# Editing a minibinder against a Deinococcus Rrf2-family regulator

The starting design is a 93-residue minibinder that sets two helices against a BadM/Rrf2-family transcriptional regulator from Deinococcus.

Target: MTTGSASTGKLSTRTAMAVHILTLVGANPDVAHSSEWLAGSLGVHPVMVRQVTSRLRAAGLVETRRGKAGLRLTRPASAMTLLDVYRAVEDGDALLALHARPNPSCPVGSGIQAVLEDVFEEARTAFERSLAARTVADVMARVLSRAG

Starting design: GPNFDFSDIPGFEDLSDDLQDMVRALAEYAMLEAEENGGNMSREDLERIVEEVRPYMLDEMADFSPEEADQFFDDLLNVVWDGYLEPFIEAQQ

Here is the predicted structure of the unmutated complex.
Amino acid sequence: MTTGSASTGKLSTRTAMAVHILTLVGANPDVAHSSEWLAGSLGVHPVMVRQVTSRLRAAGLVETRRGKAGLRLTRPASAMTLLDVYRAVEDGDALLALHARPNPSCPVGSGIQAVLEDVFEEARTAFERSLAARTVADVMARVLSRAG
Amino acid sequence: GPNFDFSDIPGFEDLSDDLQDMVRALAEYAMLEAEENGGNMSREDLERIVEEVRPYMLDEMADFSPEEADQFFDDLLNVVWDGYLEPFIEAQQ
């Protein structure tokens, strides 16, 4: 793990874009899902859609449709958790980072890393549990009910 | 399509995996546009694509100075055009 590099602090939007794409694909099985059609709904450039879609395909969440332009889900939206999507499109899972070299000659410095690793792992587990408890179908149902 | 090699662009290897994927997606998009137009794509068309994508990449390029970012996009444009698009377009003739 590399430490000490400046962080931008900017949060990734790739998970949100991925869930949006999956909702469109799942809700519109009979239309062509060109990058431009998807990008129009997302409000982003089609290159961004291609990047996210490539990650989703590599993770096995979507596949190219036979005989039609576009995508299909490889499993029902109800079997696809938000954690599955998160892991498909995000690189790292370091929500909180440790400083590199606490002073080993200090009683606090010698022990702080192990203690914080445990605490941060608990936080990461809670984050993952929250995403795993919700599916793309849950999001789709909520979005579509508000449209009607 | 061709296997893209961007390793000779200064700074490419310093990009995150997500940004490297975005560079590949940009190159793929440009190649598909050229193919759909029967090879009727100019260098200026590629410049427009790069400029449209630049803001999305800049958001994640905090480690680059403005000058380093400008140079990176110039180098990217040249590599994609000279190495991939122009040869592809010539092959369509």

In the binder's first helix, M22, A25 and Y29 lie along the target stretch from H45 to Q51, while D18 and D21 pair with target arginines. From the second helix, E52, V53 and Y56 gather around target H45, and D59 and E60 form salt bridges with target K10 and R14, respectively.

All complexes here are modeled, so every outcome is a prediction rather than a measurement. Each variant edits the best binder so far, called the template.

## L32D

Problem: Binder L32, in the first helix, only grazes target R50. What does aspartate do there?

Solution: Predicted binding is much stronger, and this variant becomes the template. D32 rests against R50 and forms a salt bridge, probably giving the arginine a charge partner that leucine cannot supply.

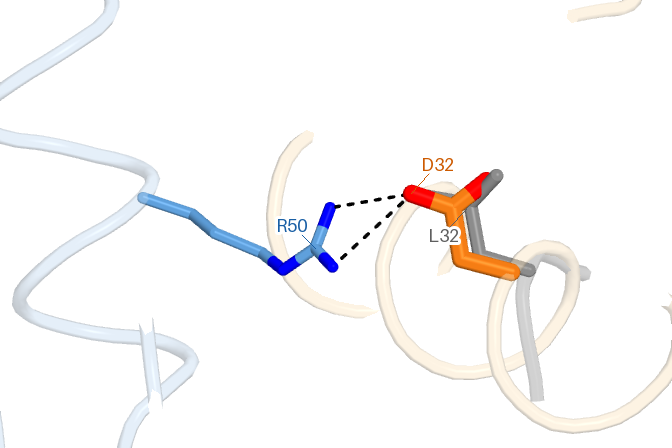
L32D beside target R50, with the old side chain gray, the new one orange and the target blue. Here and below, any dashes link polar atoms that lie close in one sampled model; a bond that most other predictions lack is treated as absent in the text.

## M22L

Problem: Binder M22, in the first helix, touches target M48 and Q51. How does leucine compare?

Solution: The variant is expected to be a weaker binder, so M22 stays. Leucine keeps both contacts and adds target V47, while binder D21 loses touch with target Q51. Flexible methionine may fit better than a branched side chain.

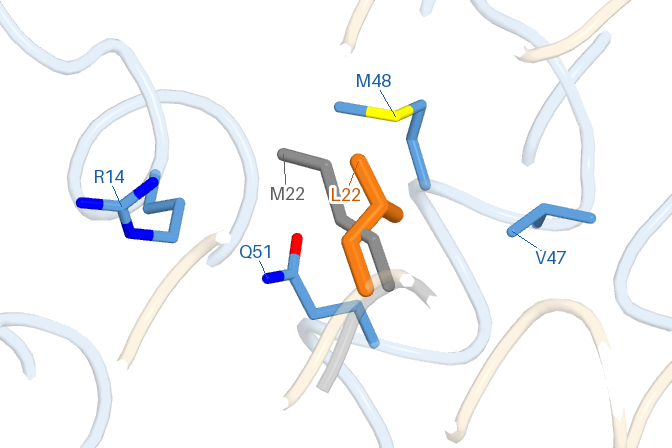
M22L with target V47, M48 and Q51.

## E28Q+D32Y

Problem: In the first helix, binder E28 brushes target R50 and binder D32 forms a salt bridge with it. What follows when both become neutral?

Solution: Predicted binding is much weaker, and neither edit is kept. Y32 lies against R50 without a salt bridge, and Q28 has no lasting contact. Lost charge pairing is the likely cause, though the edits' shares cannot be separated.

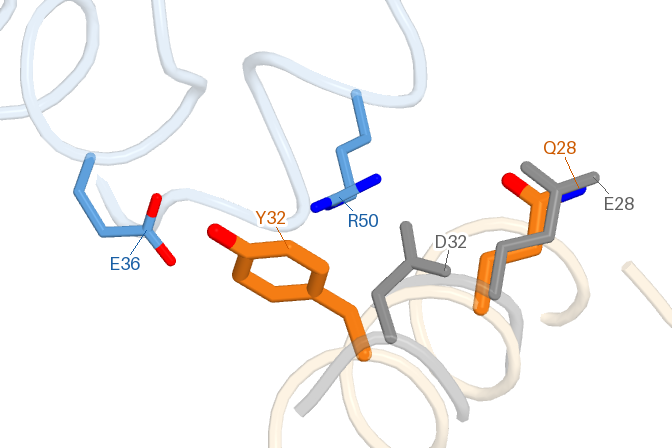
E28Q+D32Y with target E36 and R50.

## S16G

Problem: Binder S16 sits in a loop, with no consistent target contact. Does glycine matter there?

Solution: Predicted binding is about the same, and serine stays. Glycine finds no steady partner either, which may explain the indifference.

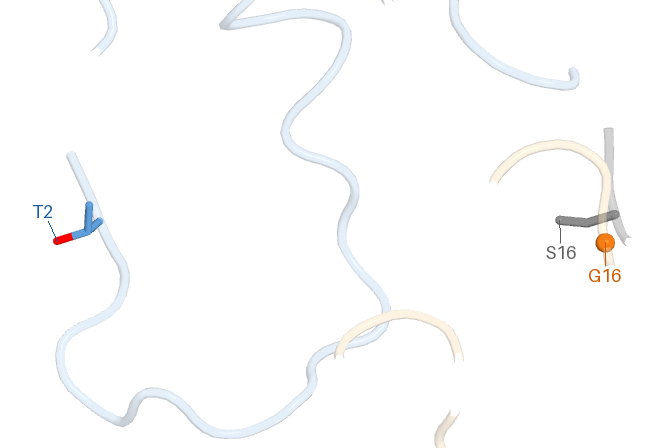
S16G with target T2.

## D18L

Problem: Binder D18, in the first helix, forms salt bridges with target R14 and R55 and lies near target D91. What does leucine change?

Solution: The variant is more likely to bind, by the model, and becomes the template. L18 still rests on R14, although both salt bridges go and binder M22 loses target Q51. Relief from repulsion by D91, plus nonpolar contact with the arginine's stem, may outweigh those losses.

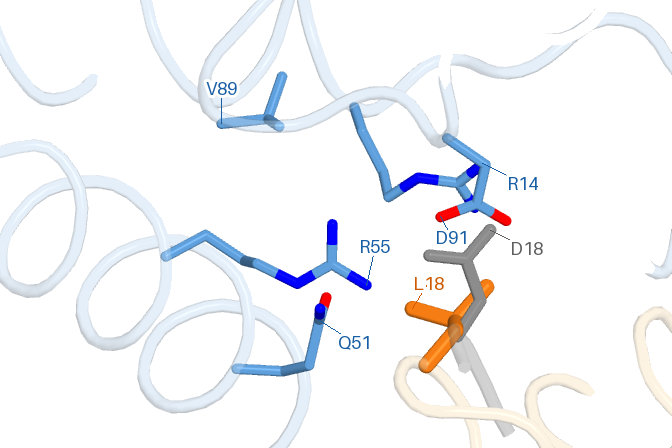
D18L among target R14, R55 and D91.

## L18F+L26R

Problem: In the first helix, binder L18 leans on target R14 and binder L26 skims target V47. How do phenylalanine and arginine fare?

Solution: This variant is expected to be a far weaker binder and is dropped. It has no reliable modeled placement, so contacts cannot explain the result. Crowding by the ring or a charge beside nonpolar V47 could contribute.

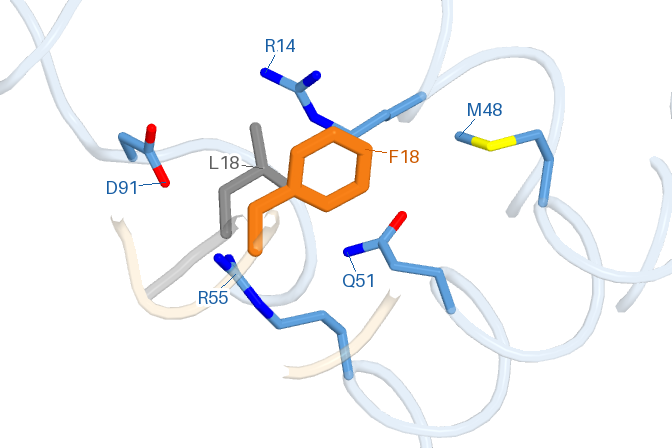
L18F laid onto the template's pose, near target R14, Q51 and R55.

## V53K

Problem: Binder V53, in the second helix, nestles against target H45 and V47. What happens with lysine?

Solution: By the model, the variant is far less likely to bind, so valine stays. How it would sit is uncertain. A long, charged side chain plausibly suits this close, largely nonpolar contact poorly.

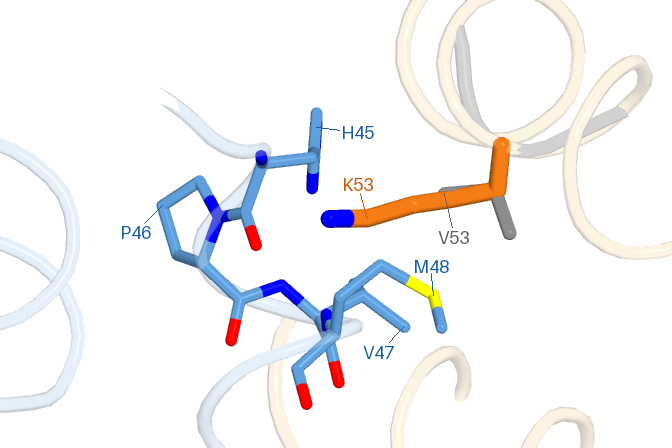
V53K laid onto the template's pose, with target H45, P46, V47 and M48.

## D17E

Problem: Binder D17, in the first helix, makes only glancing contact with target R55. What does a longer acid do?

Solution: Predicted binding hardly changes, and D17 remains. Glutamate lies near the like charge of target D91 and gains no salt bridge, so its reach apparently adds nothing useful.

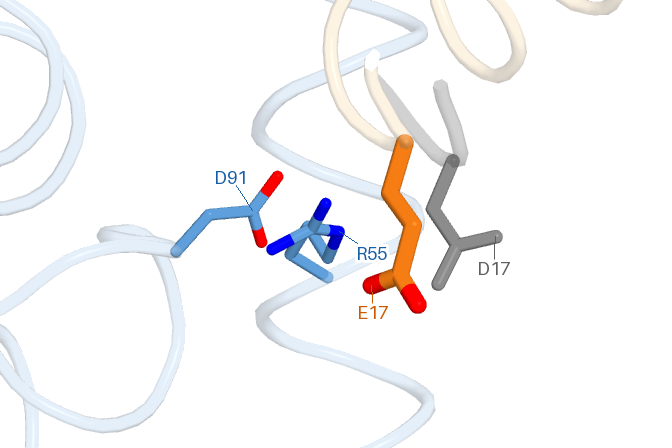
D17E with target R55 and D91.

## D21E+E33I

Problem: In the first helix, binder D21 forms a salt bridge with target R55, and binder E33 lies near target E36. What comes of lengthening one acid and replacing the other with isoleucine?

Solution: The variant is expected to be a stronger binder, and both edits enter the template. E21 keeps the salt bridge, lies along R55 and hydrogen-bonds to target Q51, while I33 has no steady contact. Binder D59 and A62 also gain backbone hydrogen bonds with target T8 and A6, respectively. Better reach and reduced repulsion may both help, but neither edit is tested alone.

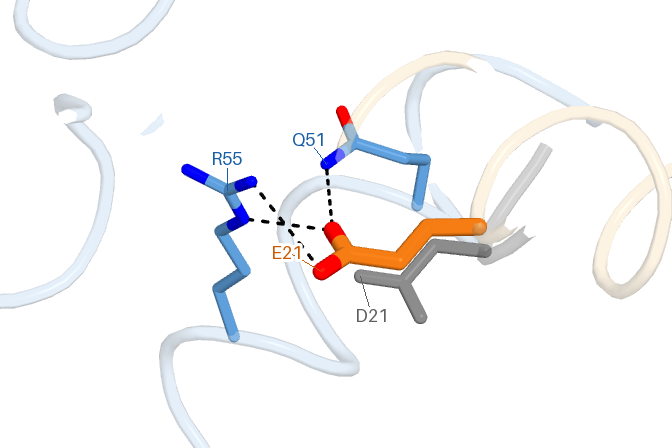
D21E with target Q51 and R55.

## S16G+E21P

Problem: Binder S16 now has a backbone hydrogen bond with target S5, and binder E21 engages target Q51 and R55. What do glycine and proline do?

Solution: Predicted binding is far weaker, and the template stands. G16 only brushes target T3, P21 only brushes Q51, and some backbone bonds to the target's N-terminal tail disappear. Proline removes the salt bridge and probably strains the first helix, though glycine may contribute too.

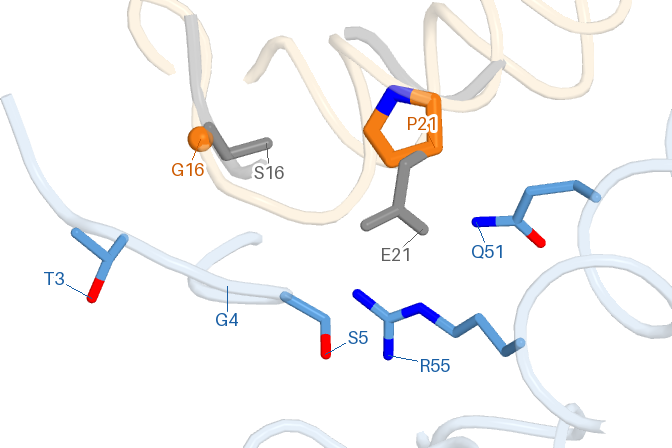
S16G+E21P with target T3, S5, Q51 and R55.

## D63A

Problem: Binder D63, in the loop after the second helix, hydrogen-bonds to the backbone of target S5 and A6. How does alanine compare?

Solution: The variant is about as likely to bind, by the model, and is not adopted. A63 scarcely reaches A6, while binder A62 gains contact with target S7. The lost hydrogen bonds seem to be worth little, perhaps because the tail is flexible.

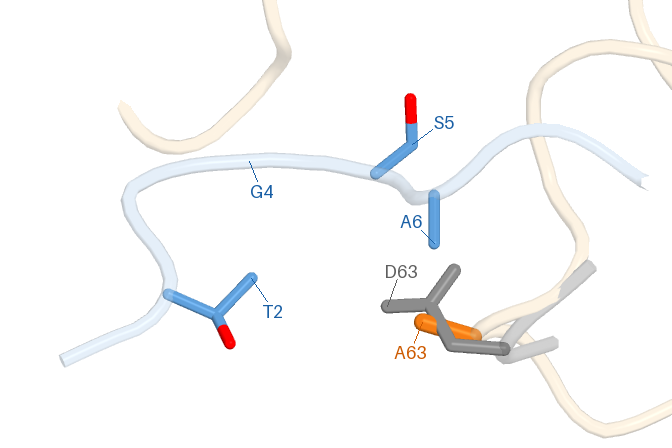
D63A with target S5 and A6.

## E21S+F64M

Problem: Binder E21 contacts target Q51 and R55, while binder loop residue F64 grazes target T2, G4 and S5. What follows with serine and methionine?

Solution: The variant is expected to be a weaker binder and is set aside. S21 hydrogen-bonds to Q51 but loses R55, M64 has no regular partner, and binder D59 loses its bonds to target T8. The missing salt bridge is a plausible cause, but F64M cannot be excluded.

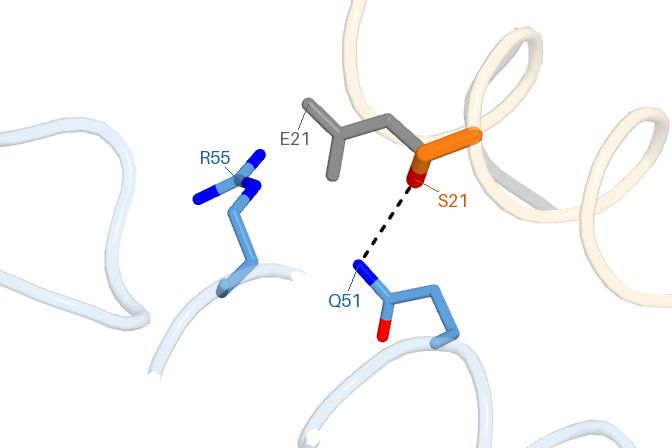
E21S with target Q51 and R55.

## A62K

Problem: Binder loop residue A62 touches target A6 and T8 and shares a backbone hydrogen bond with A6. What does lysine change?

Solution: Predicted binding stays about level, and alanine is retained. K62 makes no lasting contact, and binder D59 lets go of T8, again suggesting that the tail contributes little.

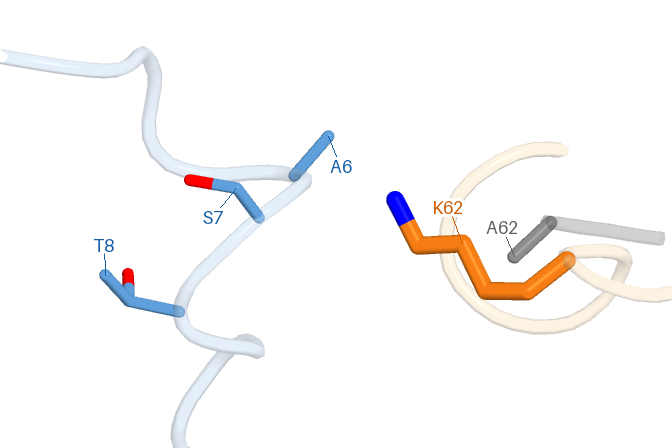
A62K with target A6, S7 and T8.

## M22D

Problem: Binder M22 now rests on target M48 alone. How does an acid fare there?

Solution: The variant is less likely to bind, by the model, so methionine stays. The binder shifts, with D22 contacting target Q51 and forming a salt bridge with target R55, while binder L18 leaves target R14. The new charge pair apparently cannot repay the lost packing against M48 and the rearrangement.

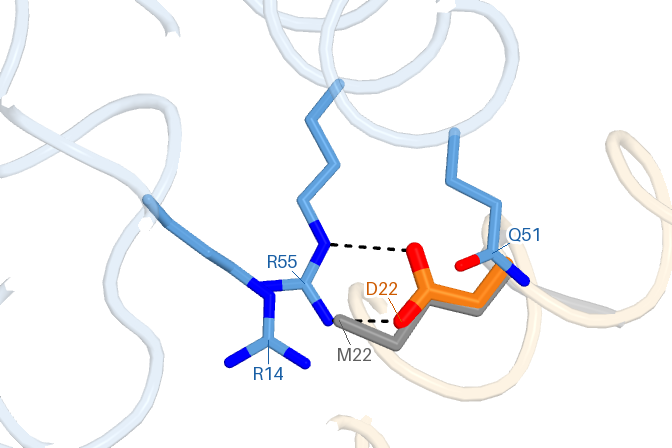
M22D with target R14, Q51 and R55, the template laid onto the new pose.

## D63E

Problem: Binder D63 lies against target S5 and A6, bonding to their backbone. What does one more carbon do?

Solution: Predicted binding is essentially unchanged, and D63 stays. E63 has no stable contact, and nearby backbone bonds to target A6 and T8 vanish. As with alanine here, the tail contacts look dispensable.

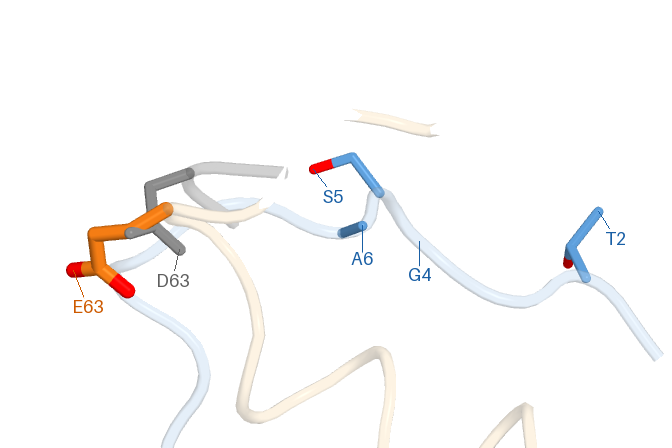
D63E with target S5 and A6.

## E21K+E52N

Problem: Binder E21 pairs with target R55 and Q51, and binder E52, in the second helix, hydrogen-bonds to target H45. What happens with lysine and asparagine?

Solution: The variant is expected to be a much weaker binder, and neither edit is kept. No dependable arrangement emerges from which to read contacts. Lysine may repel R55 and asparagine may fall short of H45; either or both could matter.

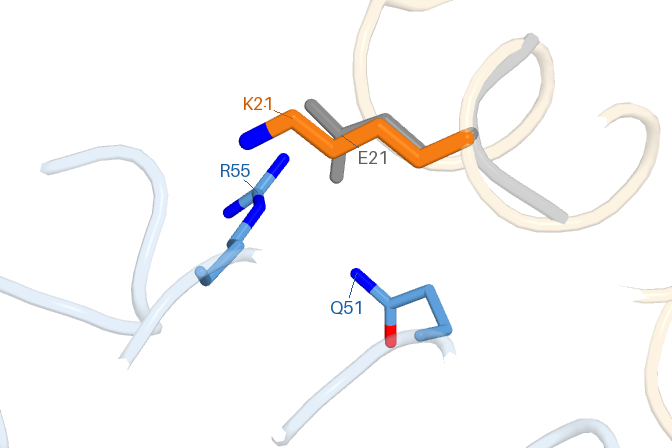
E21K laid onto the template's pose, with target Q51 and R55.

## L18V

Problem: Binder L18 touches target R14 and Q51. How does the smaller valine compare?

Solution: By the model, binding is about equally likely, and leucine stays. V18 keeps R14 and binder M22 picks up Q51, while some tail bonds go. Either aliphatic side chain seems adequate, as both avoid placing an acid near target D91.

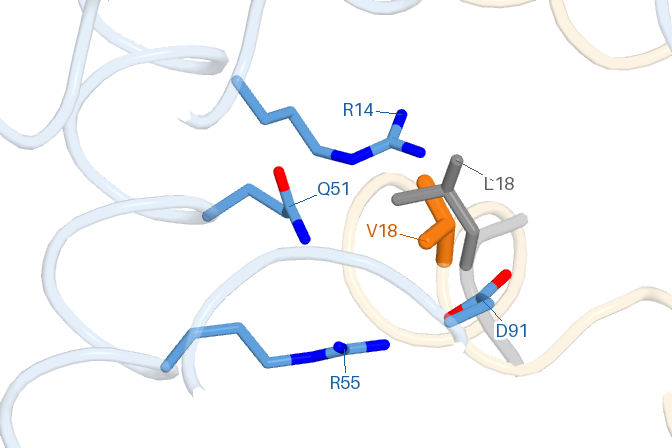
L18V with target R14, Q51 and D91.

## Y29F

Problem: Binder Y29, in the first helix, covers target H45, P46, V47 and R50. What does removing its hydroxyl do?

Solution: Predicted binding is much the same, and tyrosine remains. F29 keeps those contacts and adds target E36, which also ends up near the binder's own E36. The ring, rather than the hydroxyl, probably does the work.

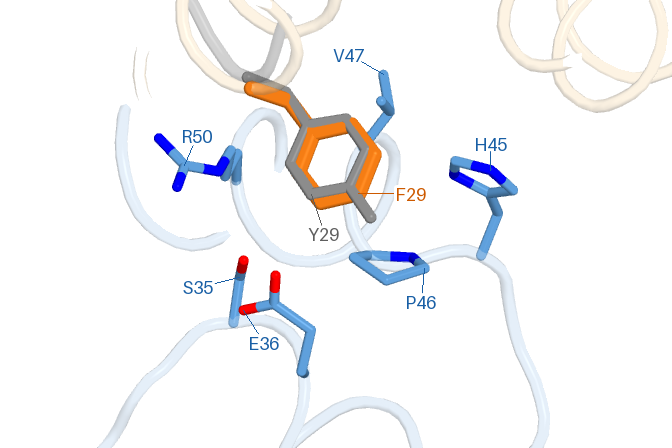
Y29F with target E36, H45, P46, V47 and R50.

## L32D+D18L+D21E+E33I

The best design carries these four edits and is expected to be a far stronger binder than the starting design.

Final design: GPNFDFSDIPGFEDLSDLLQEMVRALAEYAMDIAEENGGNMSREDLERIVEEVRPYMLDEMADFSPEEADQFFDDLLNVVWDGYLEPFIEAQQ

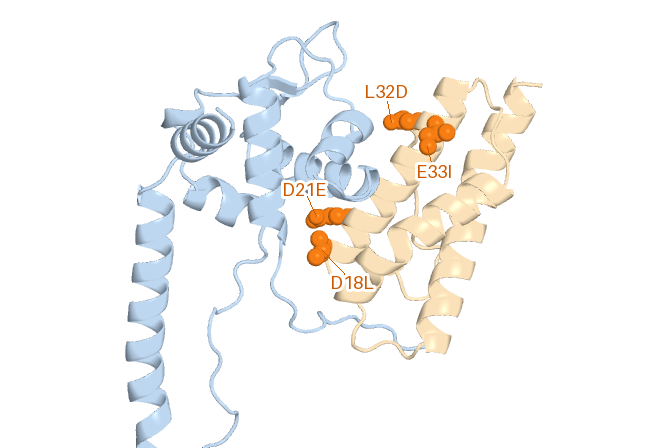
The final complex, with the target pale blue, the binder pale orange and the side chains changed from the start as orange spheres.

## What this target wants

The predictions favor acids facing two target arginines: aspartate at binder position 32 for R50, and glutamate at 21 for R55 and nearby Q51. Near target acids they favor uncharged side chains: leucine or valine at binder position 18, and possibly isoleucine at 33, whose effect is not separated from D21E.

The target patch from H45 to M48 is covered by binder M22, L26, V53, Y56 and an aromatic ring at 29, with binder E52 supplying a hydrogen bond. Contacts from binder positions 62 and 63 to the target's tail appear to matter little.

The predictions disfavor leucine or aspartate at binder position 22 and lysine at 53. On the evidence of paired edits only, they also disfavor L18F+L26R and giving up the acid at 21 or 32.